Q: The target is [ribosomal protein bS18]-alanine N-acetyltransferase: MRWWDLEPVLELEHELFPEDAWSPGMFWSELAHSRGPGATRRYVVAEAGGRVVGYAGLAAAGGLGDVQTIAVERGQWGTGLGARLLTDLLQHATAFECEEVLLEVRVDNTRAQKLYERFGFEPIGFRRGYYQPGNTDALVMRLTVQGTETTDG

The starting design is a 63-residue minibinder: HVHWVILARTRDGRRAVALEVDDDGYILAVLEMPADSEEYREKLRLSDRYSRERGYRSLNFEV

Backbone model:
Amino acid sequence: MRWWDLEPVLELEHELFPEDAWSPGMFWSELAHSRGPGATRRYVVAEAGGRVVGYAGLAAAGGLGDVQTIAVERGQWGTGLGARLLTDLLQHATAFECEEVLLEVRVDNTRAQKLYERFGFEPIGFRRGYYQPGNTDALVMRLTVQGTETTDG
Amino acid sequence: HVHWVILARTRDGRRAVALEVDDDGYILAVLEMPADSEEYREKLRLSDRYSRERGYRSLNFEV
Repeated sequence: MRWWDLEPVLELEHELFPEDAWSPGMFWSELAHSRGPGATRRYVVAEAGGRVVGYAGLAAAGGLGDVQTIAVERGQWGTGLGARLLTDLLQHATAFECEEVLLEVRVDNTRAQKLYERFGFEPIGFRRGYYQPGNTDALVMRLTVQGTETTDG
Repeated sequence: HVHWVILARTRDGRRAVALEVDDDGYILAVLEMPADSEEYREKLRLSDRYSRERGYRSLNFEV
């Protein structure tokens, strides 16, 4: 994600997340930590015909990855783009040496939950009233990154 | 090389946000400064030069 992607990304953010859209400041603060030897972020865009049609972001520190955002414009739903974006983030979670990856998802977002379940994310808890002002709970999901030691032996 | 992009102003217009970017357009740093400062005027000149040389449109967010 480059500085010139901010405007189209924010347009999609407001269309897709009208109640809990990130501010411009949240995006550029994340991007300021995405370059150099101490980088802790991976933010990507998907383009179709030179237009931004999706984006995703990962934070990684201390063996823990966090999927910060994953978004696909409505016209691209059902094309596998969400899975492609998540695949890219998880490849970078491995490169960041993450042992596990966490995310929060709205409990009413069945589409996103099914995507995460297909990748092996499992529910581990809830956060009540996480999404405001709509007062919607978050489902907390976790993936154990392959290549870590397993307990099954 | 590094370049500068004026990104946003605060709603009261008193402060501005500038990005330091590399040649590939990645963000290296974010700076906030008074909109009536010499630093802002310098960053604005550098941002305008970068936009003209590269053909970019300036961003205009509000925060």

How does it sit?

A: Its strands and loops cover two target tryptophans. Binder V5, V21, I27, Y50, Y56 and L59 surround target W3, while binder L7, A8, V17, L19, V30, F61 and V63 meet target W28. Binder D22 and R57 form salt bridges with target R35 and E7, respectively. All structures here, and all judgments of whether binding rises, falls or holds, are computed rather than measured.

Q: Binder V21 packs on target W3, D22 pairs with target R35, and D24 hydrogen-bonds to target R2. Is V21Y+D22E+D24F an upgrade?

A: No, a large predicted downgrade, with no reliable pose. Tyrosine may crowd target W3, but the three substitutions cannot be separated.

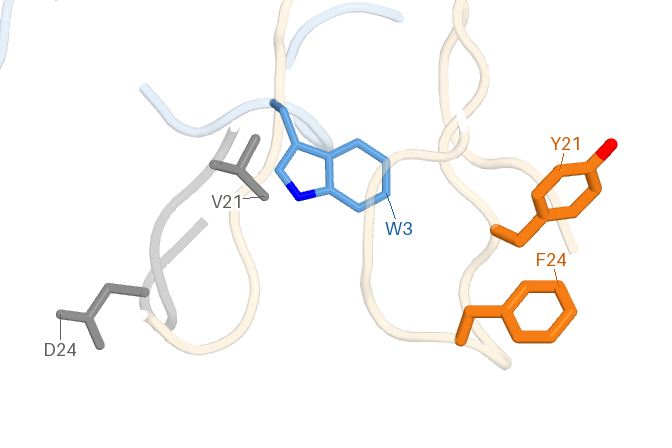
V21Y and D24F overlaid on the earlier pose near target W3, with old side chains gray, new ones orange and target residues blue. Only one of the repeated predictions is pictured each time, with dashes for its possible hydrogen bonds; the text goes by what most predictions agree on, which may be fewer bonds.

Q: Binder S51, in the helix, has no lasting contact, and Y56 lies against target W3 and W4. Verdict on S51L+Y56R?

A: Beneficial, as modelled, and this becomes the working design. R56 keeps both contacts and L51 reaches target W3. Extra nonpolar cover for that ring may help, though neither substitution is isolated.

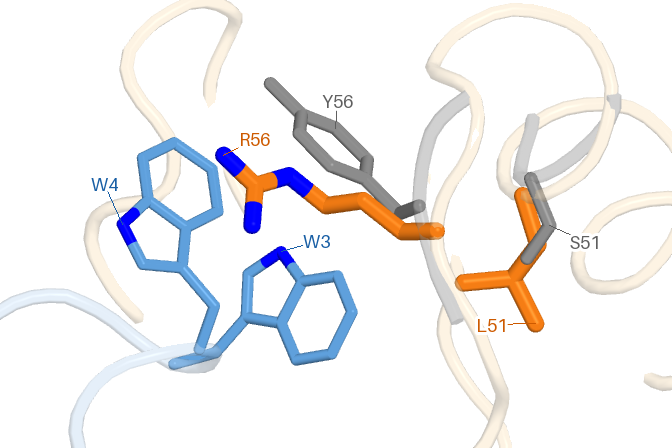
S51L and Y56R beside target W3 and W4.

Q: Binder L51 now rests on target W3. Does L51Y favour or disfavour predicted binding?

A: It strongly disfavours predicted binding, and no dependable pose emerges. The space probably suits leucine better than a large, rigid ring.

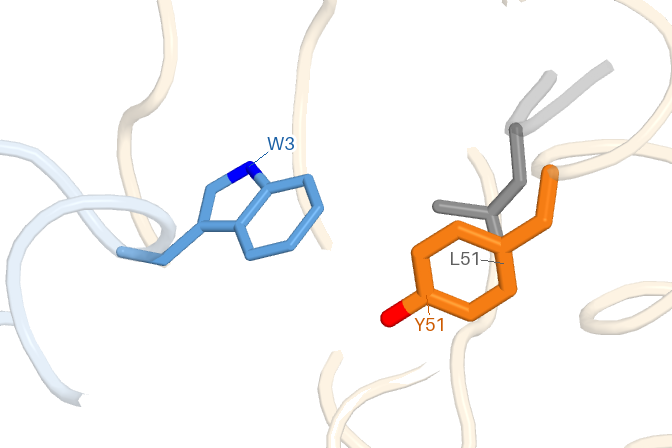
L51Y beside target W3.

Q: Binder G25 makes a backbone-to-backbone hydrogen bond with target W3. Is G25K predicted to bind more weakly than the working design, or more strongly?

A: Much more weakly, most likely; the model cannot place it confidently. Such a close approach may need glycine's small size or backbone freedom.

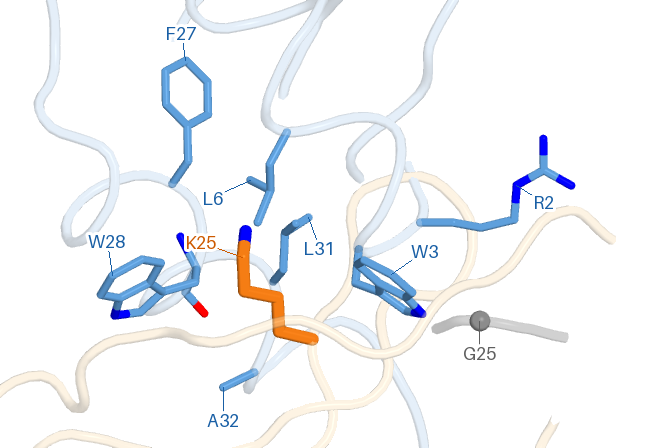
G25K overlaid on the earlier pose near target R2, W3 and L31.

Q: Binder D22 now only grazes target R35, and L51 packs on target W3. Is predicted binding stronger or weaker for D22S+L51M?

A: Weaker, by prediction. M51 still meets target W3, and binder Y26 gains a hydrogen bond to target R35, but S22 makes no steady contact. Lost charge or methionine's flexibility could be responsible.

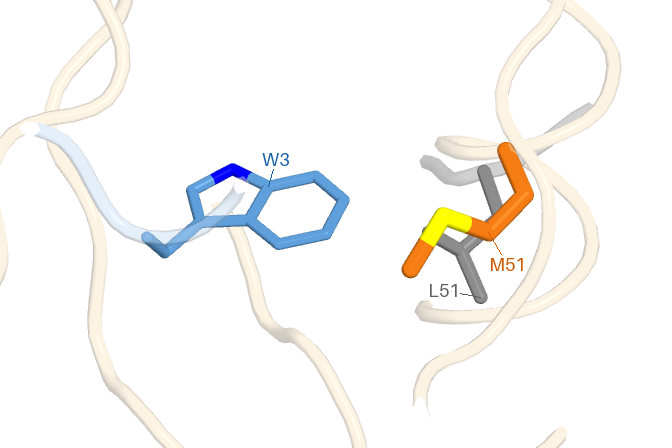
L51M beside target W3.

Q: Binder V5 touches target W3, and I27 spans target W3, W28, L31 and A32. Is V5I+I27L an upgrade?

A: No, a predicted downgrade. I5 keeps its contact, but L27 loses target A32. Isoleucine's branching may fit better at 27, although V5I could also contribute.

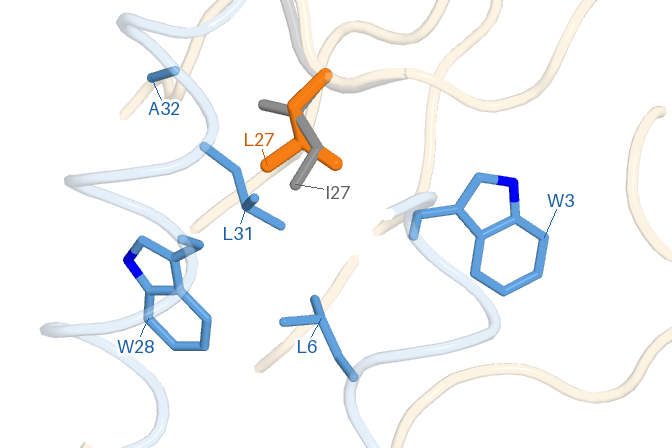
I27L among target W3, W28, L31 and A32.

Q: Binder Y50 hydrogen-bonds to target W3, L51 packs on it, and R57 brushes it. Verdict on Y50L+L51G+R57F?

A: Severely detrimental in the model, leaving no credible pose. Removing a hydrogen bond and nonpolar cover together plausibly undoes the site around target W3.

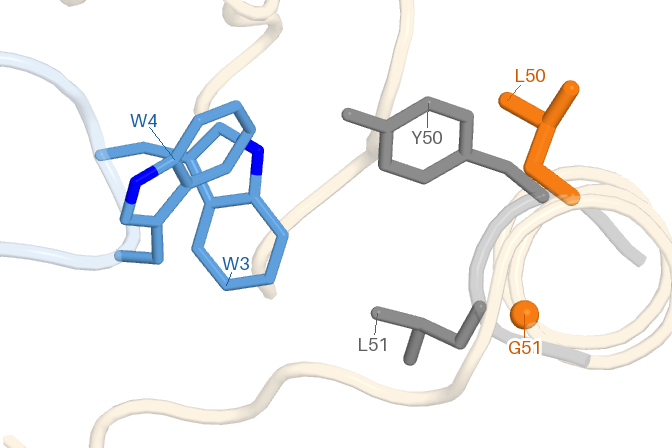
Y50L and L51G overlaid on the earlier pose near target W3 and W4.

Q: Binder I27 contacts both central tryptophans, R57 skims target W3, and F61 covers target L6, L10, P24 and W28. Does I27K+R57K+F61M favour modelled binding?

A: It is predicted to disfavour it heavily, and the placement is uncertain. Burying lysine at 27 and losing the ring at 61 are both plausible costs.

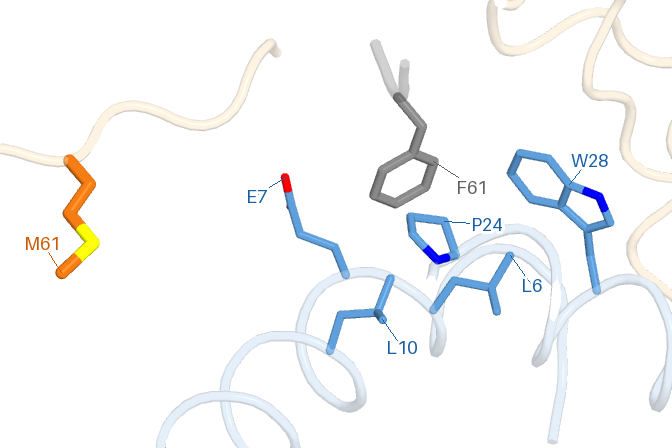
F61M overlaid on the earlier pose near target L6, L10, P24 and W28.

Q: Binder R15 has no steady contact, D24 lightly touches target R2 and W4, and A29 grazes target A32. Would R15E+D24E+A29R be expected to bind more weakly or more strongly?

A: Probably neither; the predictions are roughly equal, so the working design stays. The longer E24 forms a salt bridge with target R35 and a backbone hydrogen bond to target R2, while E15 and R29 add little. The contacts don't explain why no gain follows.

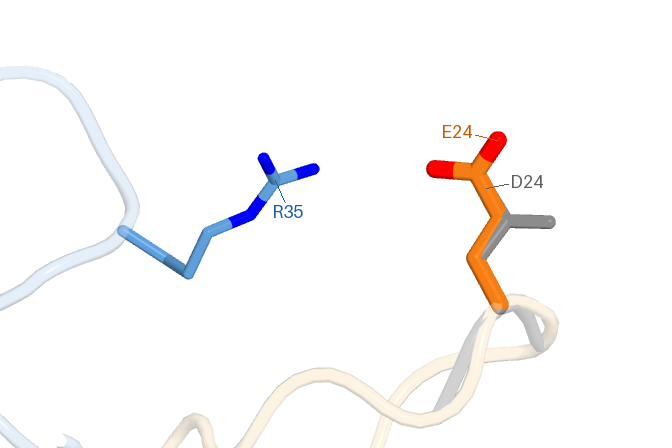
D24E beside target R35.

Q: Binder Y50 hydrogen-bonds to target W3, F61 covers the patch around target L6, and V63 meets target W28. Is predicted binding stronger or weaker for Y50F+F61V+V63F?

A: Weaker, as computed. F50 lacks the hydroxyl and loses steady contact, and V61 no longer reaches target L6. F63 adds target P24, apparently too little to compensate.

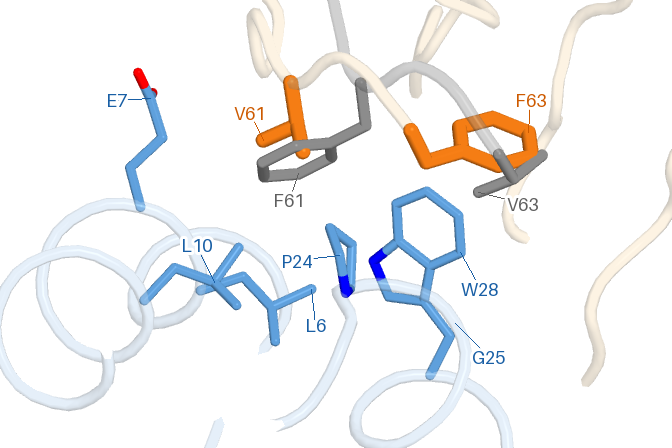
F61V and V63F near target L6, L10, P24 and W28.

Q: Binder Y26 lies against target M1, R2 and R35. Is Y26L an upgrade?

A: No, a steep predicted downgrade, without a trustworthy pose. A flat aromatic ring can stack against arginines, which leucine probably cannot match.

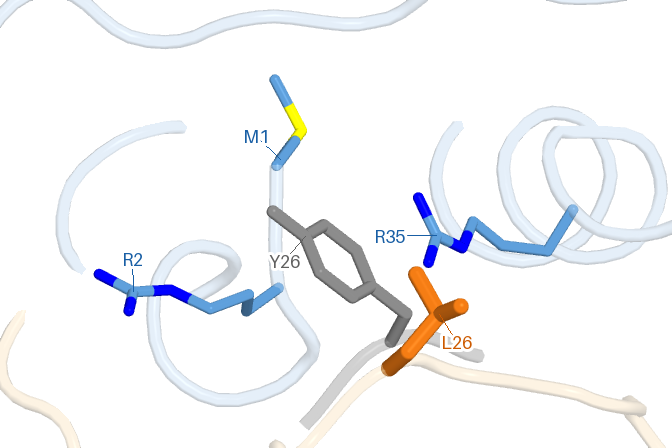
Y26L overlaid on the earlier pose near target M1, R2 and R35.

Q: Binder L7, I27 and F61 all touch target W28, with I27 also reaching target A32 and F61 target L6. Verdict on L7M+I27Y+F61Y?

A: Highly detrimental, by prediction. All still meet target W28, but Y27 trades target A32 for R2, and Y61 loses target L6. Added bulk and hydroxyls may suit this nonpolar patch poorly.

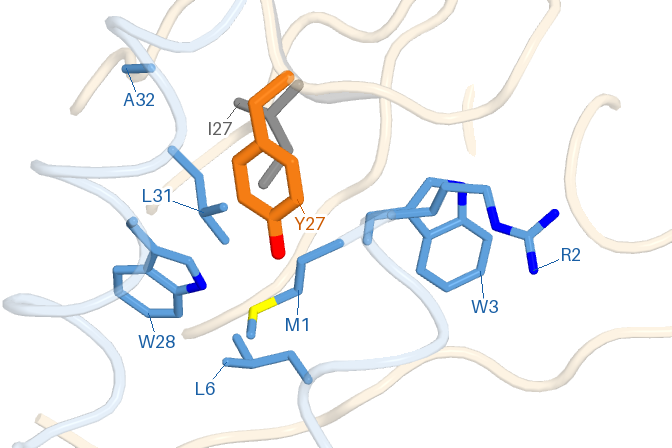
I27Y among target R2, W3, W28 and L31.

Q: Binder W4 and S58 make no lasting contact, and D24 skims target R2 and W4. Does W4Y+D24E+S58P favour modelled binding?

A: It favours predicted binding and becomes the working design. E24 again engages target R2 and R35; binder F61 gains target E7, while binder A8 loses target W28. Since D24E also appeared in a neutral variant, Y4 or P58 may help indirectly through the fold, as neither holds a target contact.

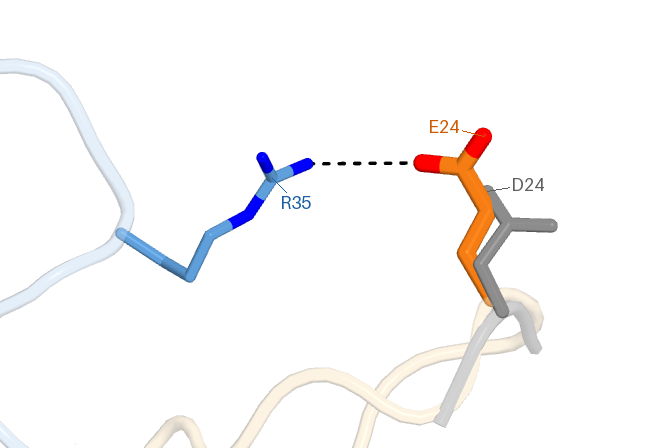
D24E beside target R35.

Q: Binder V5 and L51 pack on target W3, and F61 on target E7, L10, P24 and W28. Is V5I+L51I+F61L predicted to bind more weakly or more strongly?

A: Far more weakly, the model suggests. I5 keeps its contact and L61 trades target E7 for L6, but I51 hardly reaches target W3. Thinner cover there, or the missing ring at 61, may be the cost.

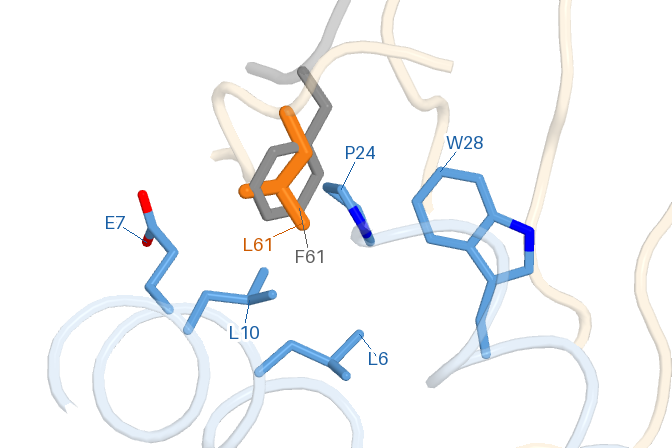
F61L among target L6, E7, L10, P24 and W28.

Q: Binder L7, on the first strand, presses against target W28. Is computed binding stronger or weaker for L7A?

A: Much stronger, by prediction, and it is carried into the working design. A7 still touches target W28, and binder I27 regains contact with it. The smaller side chain probably lets the tryptophan settle closer against the sheet.

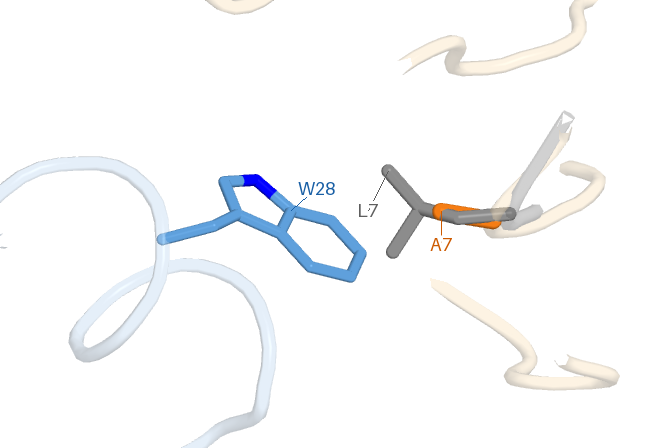
L7A beside target W28.

Q: Binder L19, on the second strand, also meets target W28. Is L19H an upgrade?

A: No, a major predicted downgrade. H19 keeps that contact and binder R56 gains polar bonds to target W4 and E7, but binder V17 loses target W28 and both salt bridges to target R35 disappear. A polar ring seems to fit poorly here.

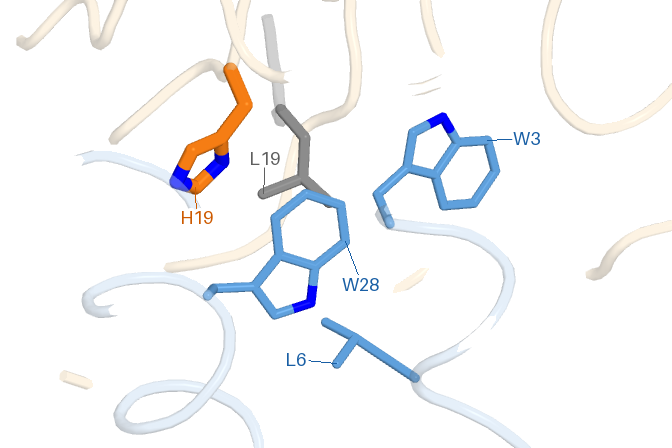
L19H near target W3, L6 and W28.

Q: Binder L19 contacts target W28, D22 pairs with target R35, and R56 rests on target W3 and W4. Verdict on L19F+D22E+R56Y?

A: Strongly detrimental in the model. The pose shifts: F19 adds target A32, but Y56 loses target W4, binder V17 leaves target W28, and both salt bridges to target R35 break. As with histidine, a ring at 19 may disturb the seating, though it is not isolated here.

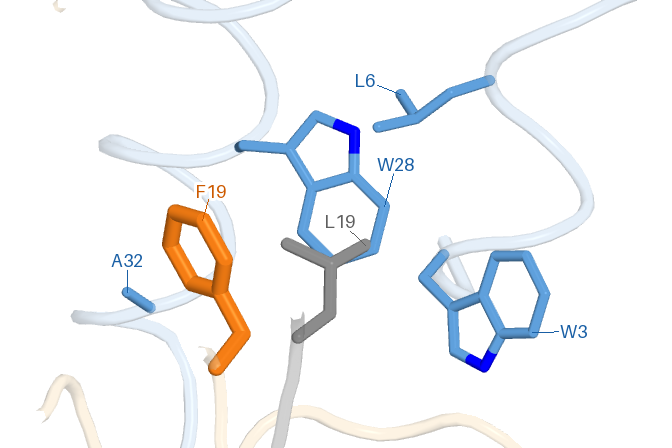
L19F near target W3, L6, W28 and A32.

Q: Binder V17 touches target W28, R56 target W3 and W4, and L59 target W3 and E7. Does V17I+R56Y+L59F favour modelled binding?

A: It greatly disfavours predicted binding. Those contacts all persist and F59 adds target L6, so the contacts don't explain the loss.

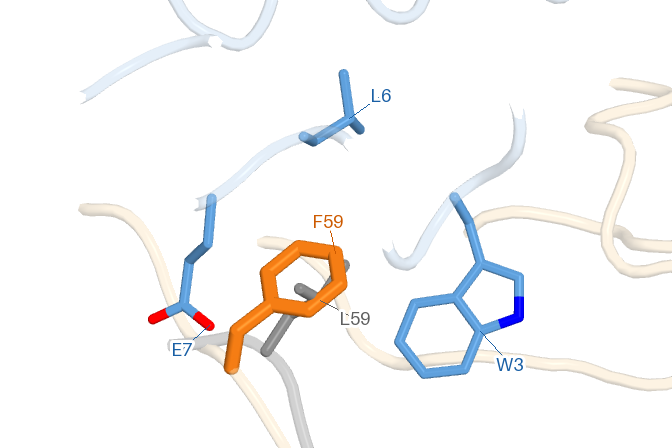
L59F near target W3, L6 and E7.

Q: Binder V17 packs on target W28, and I27 on target W3, W28, L31 and A32. Would V17E+I27F be expected to bind more weakly or more strongly?

A: Much more weakly, by prediction. E17 hydrogen-bonds to target W28 but puts a charge in a nonpolar patch. F27 gains target L6 and loses A32, a contact leucine and tyrosine also lost. Either substitution could be responsible.

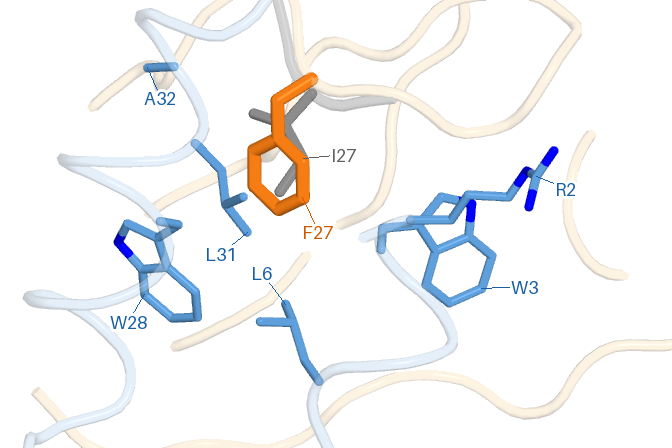
I27F among target W3, L6, W28 and L31.

Q: Which design comes out best?

A: The one carrying W4Y+L7A+D24E+S51L+Y56R+S58P, predicted to bind far better than the start, with a confidently modelled interface: HVHYVIAARTRDGRRAVALEVDDEGYILAVLEMPADSEEYREKLRLSDRYLRERGRRPLNFEV

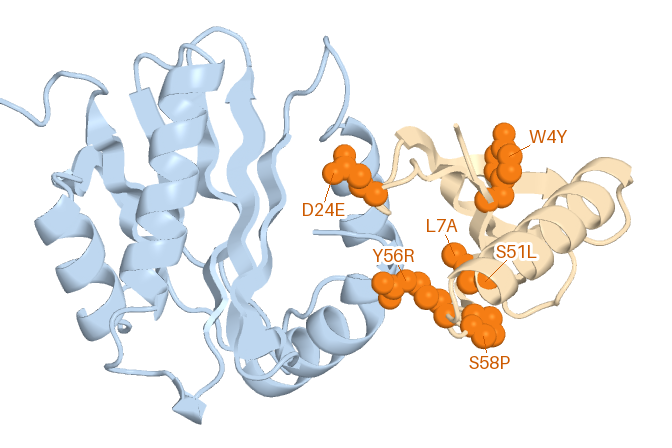
The final complex, with the target pale blue, the binder pale orange and side chains that differ from the start as orange spheres.

Q: What does this target want from a binder?

A: The predictions favour closely fitted nonpolar cover for its W3 and W28. Around target W3, that means binder G25 for the backbone hydrogen bond, Y50 for its hydroxyl and L51 for packing, supported by V5, V21, R56 and L59. Against target W28, they favour small A7 beside aliphatic V17 and L19, with I27 spanning both tryptophans and F61 extending to target L6, L10 and P24. At the edge, aromatic Y26 and acidic D22 and E24 suit target R35.

Single substitutions argue against lysine at binder position 25, leucine at 26, tyrosine at 51 and histidine at 19. Combined variants suggest, less firmly, keeping I27 and F61 and avoiding extra bulk or charge within the nonpolar patch. Added contacts alone do not ensure better predicted binding.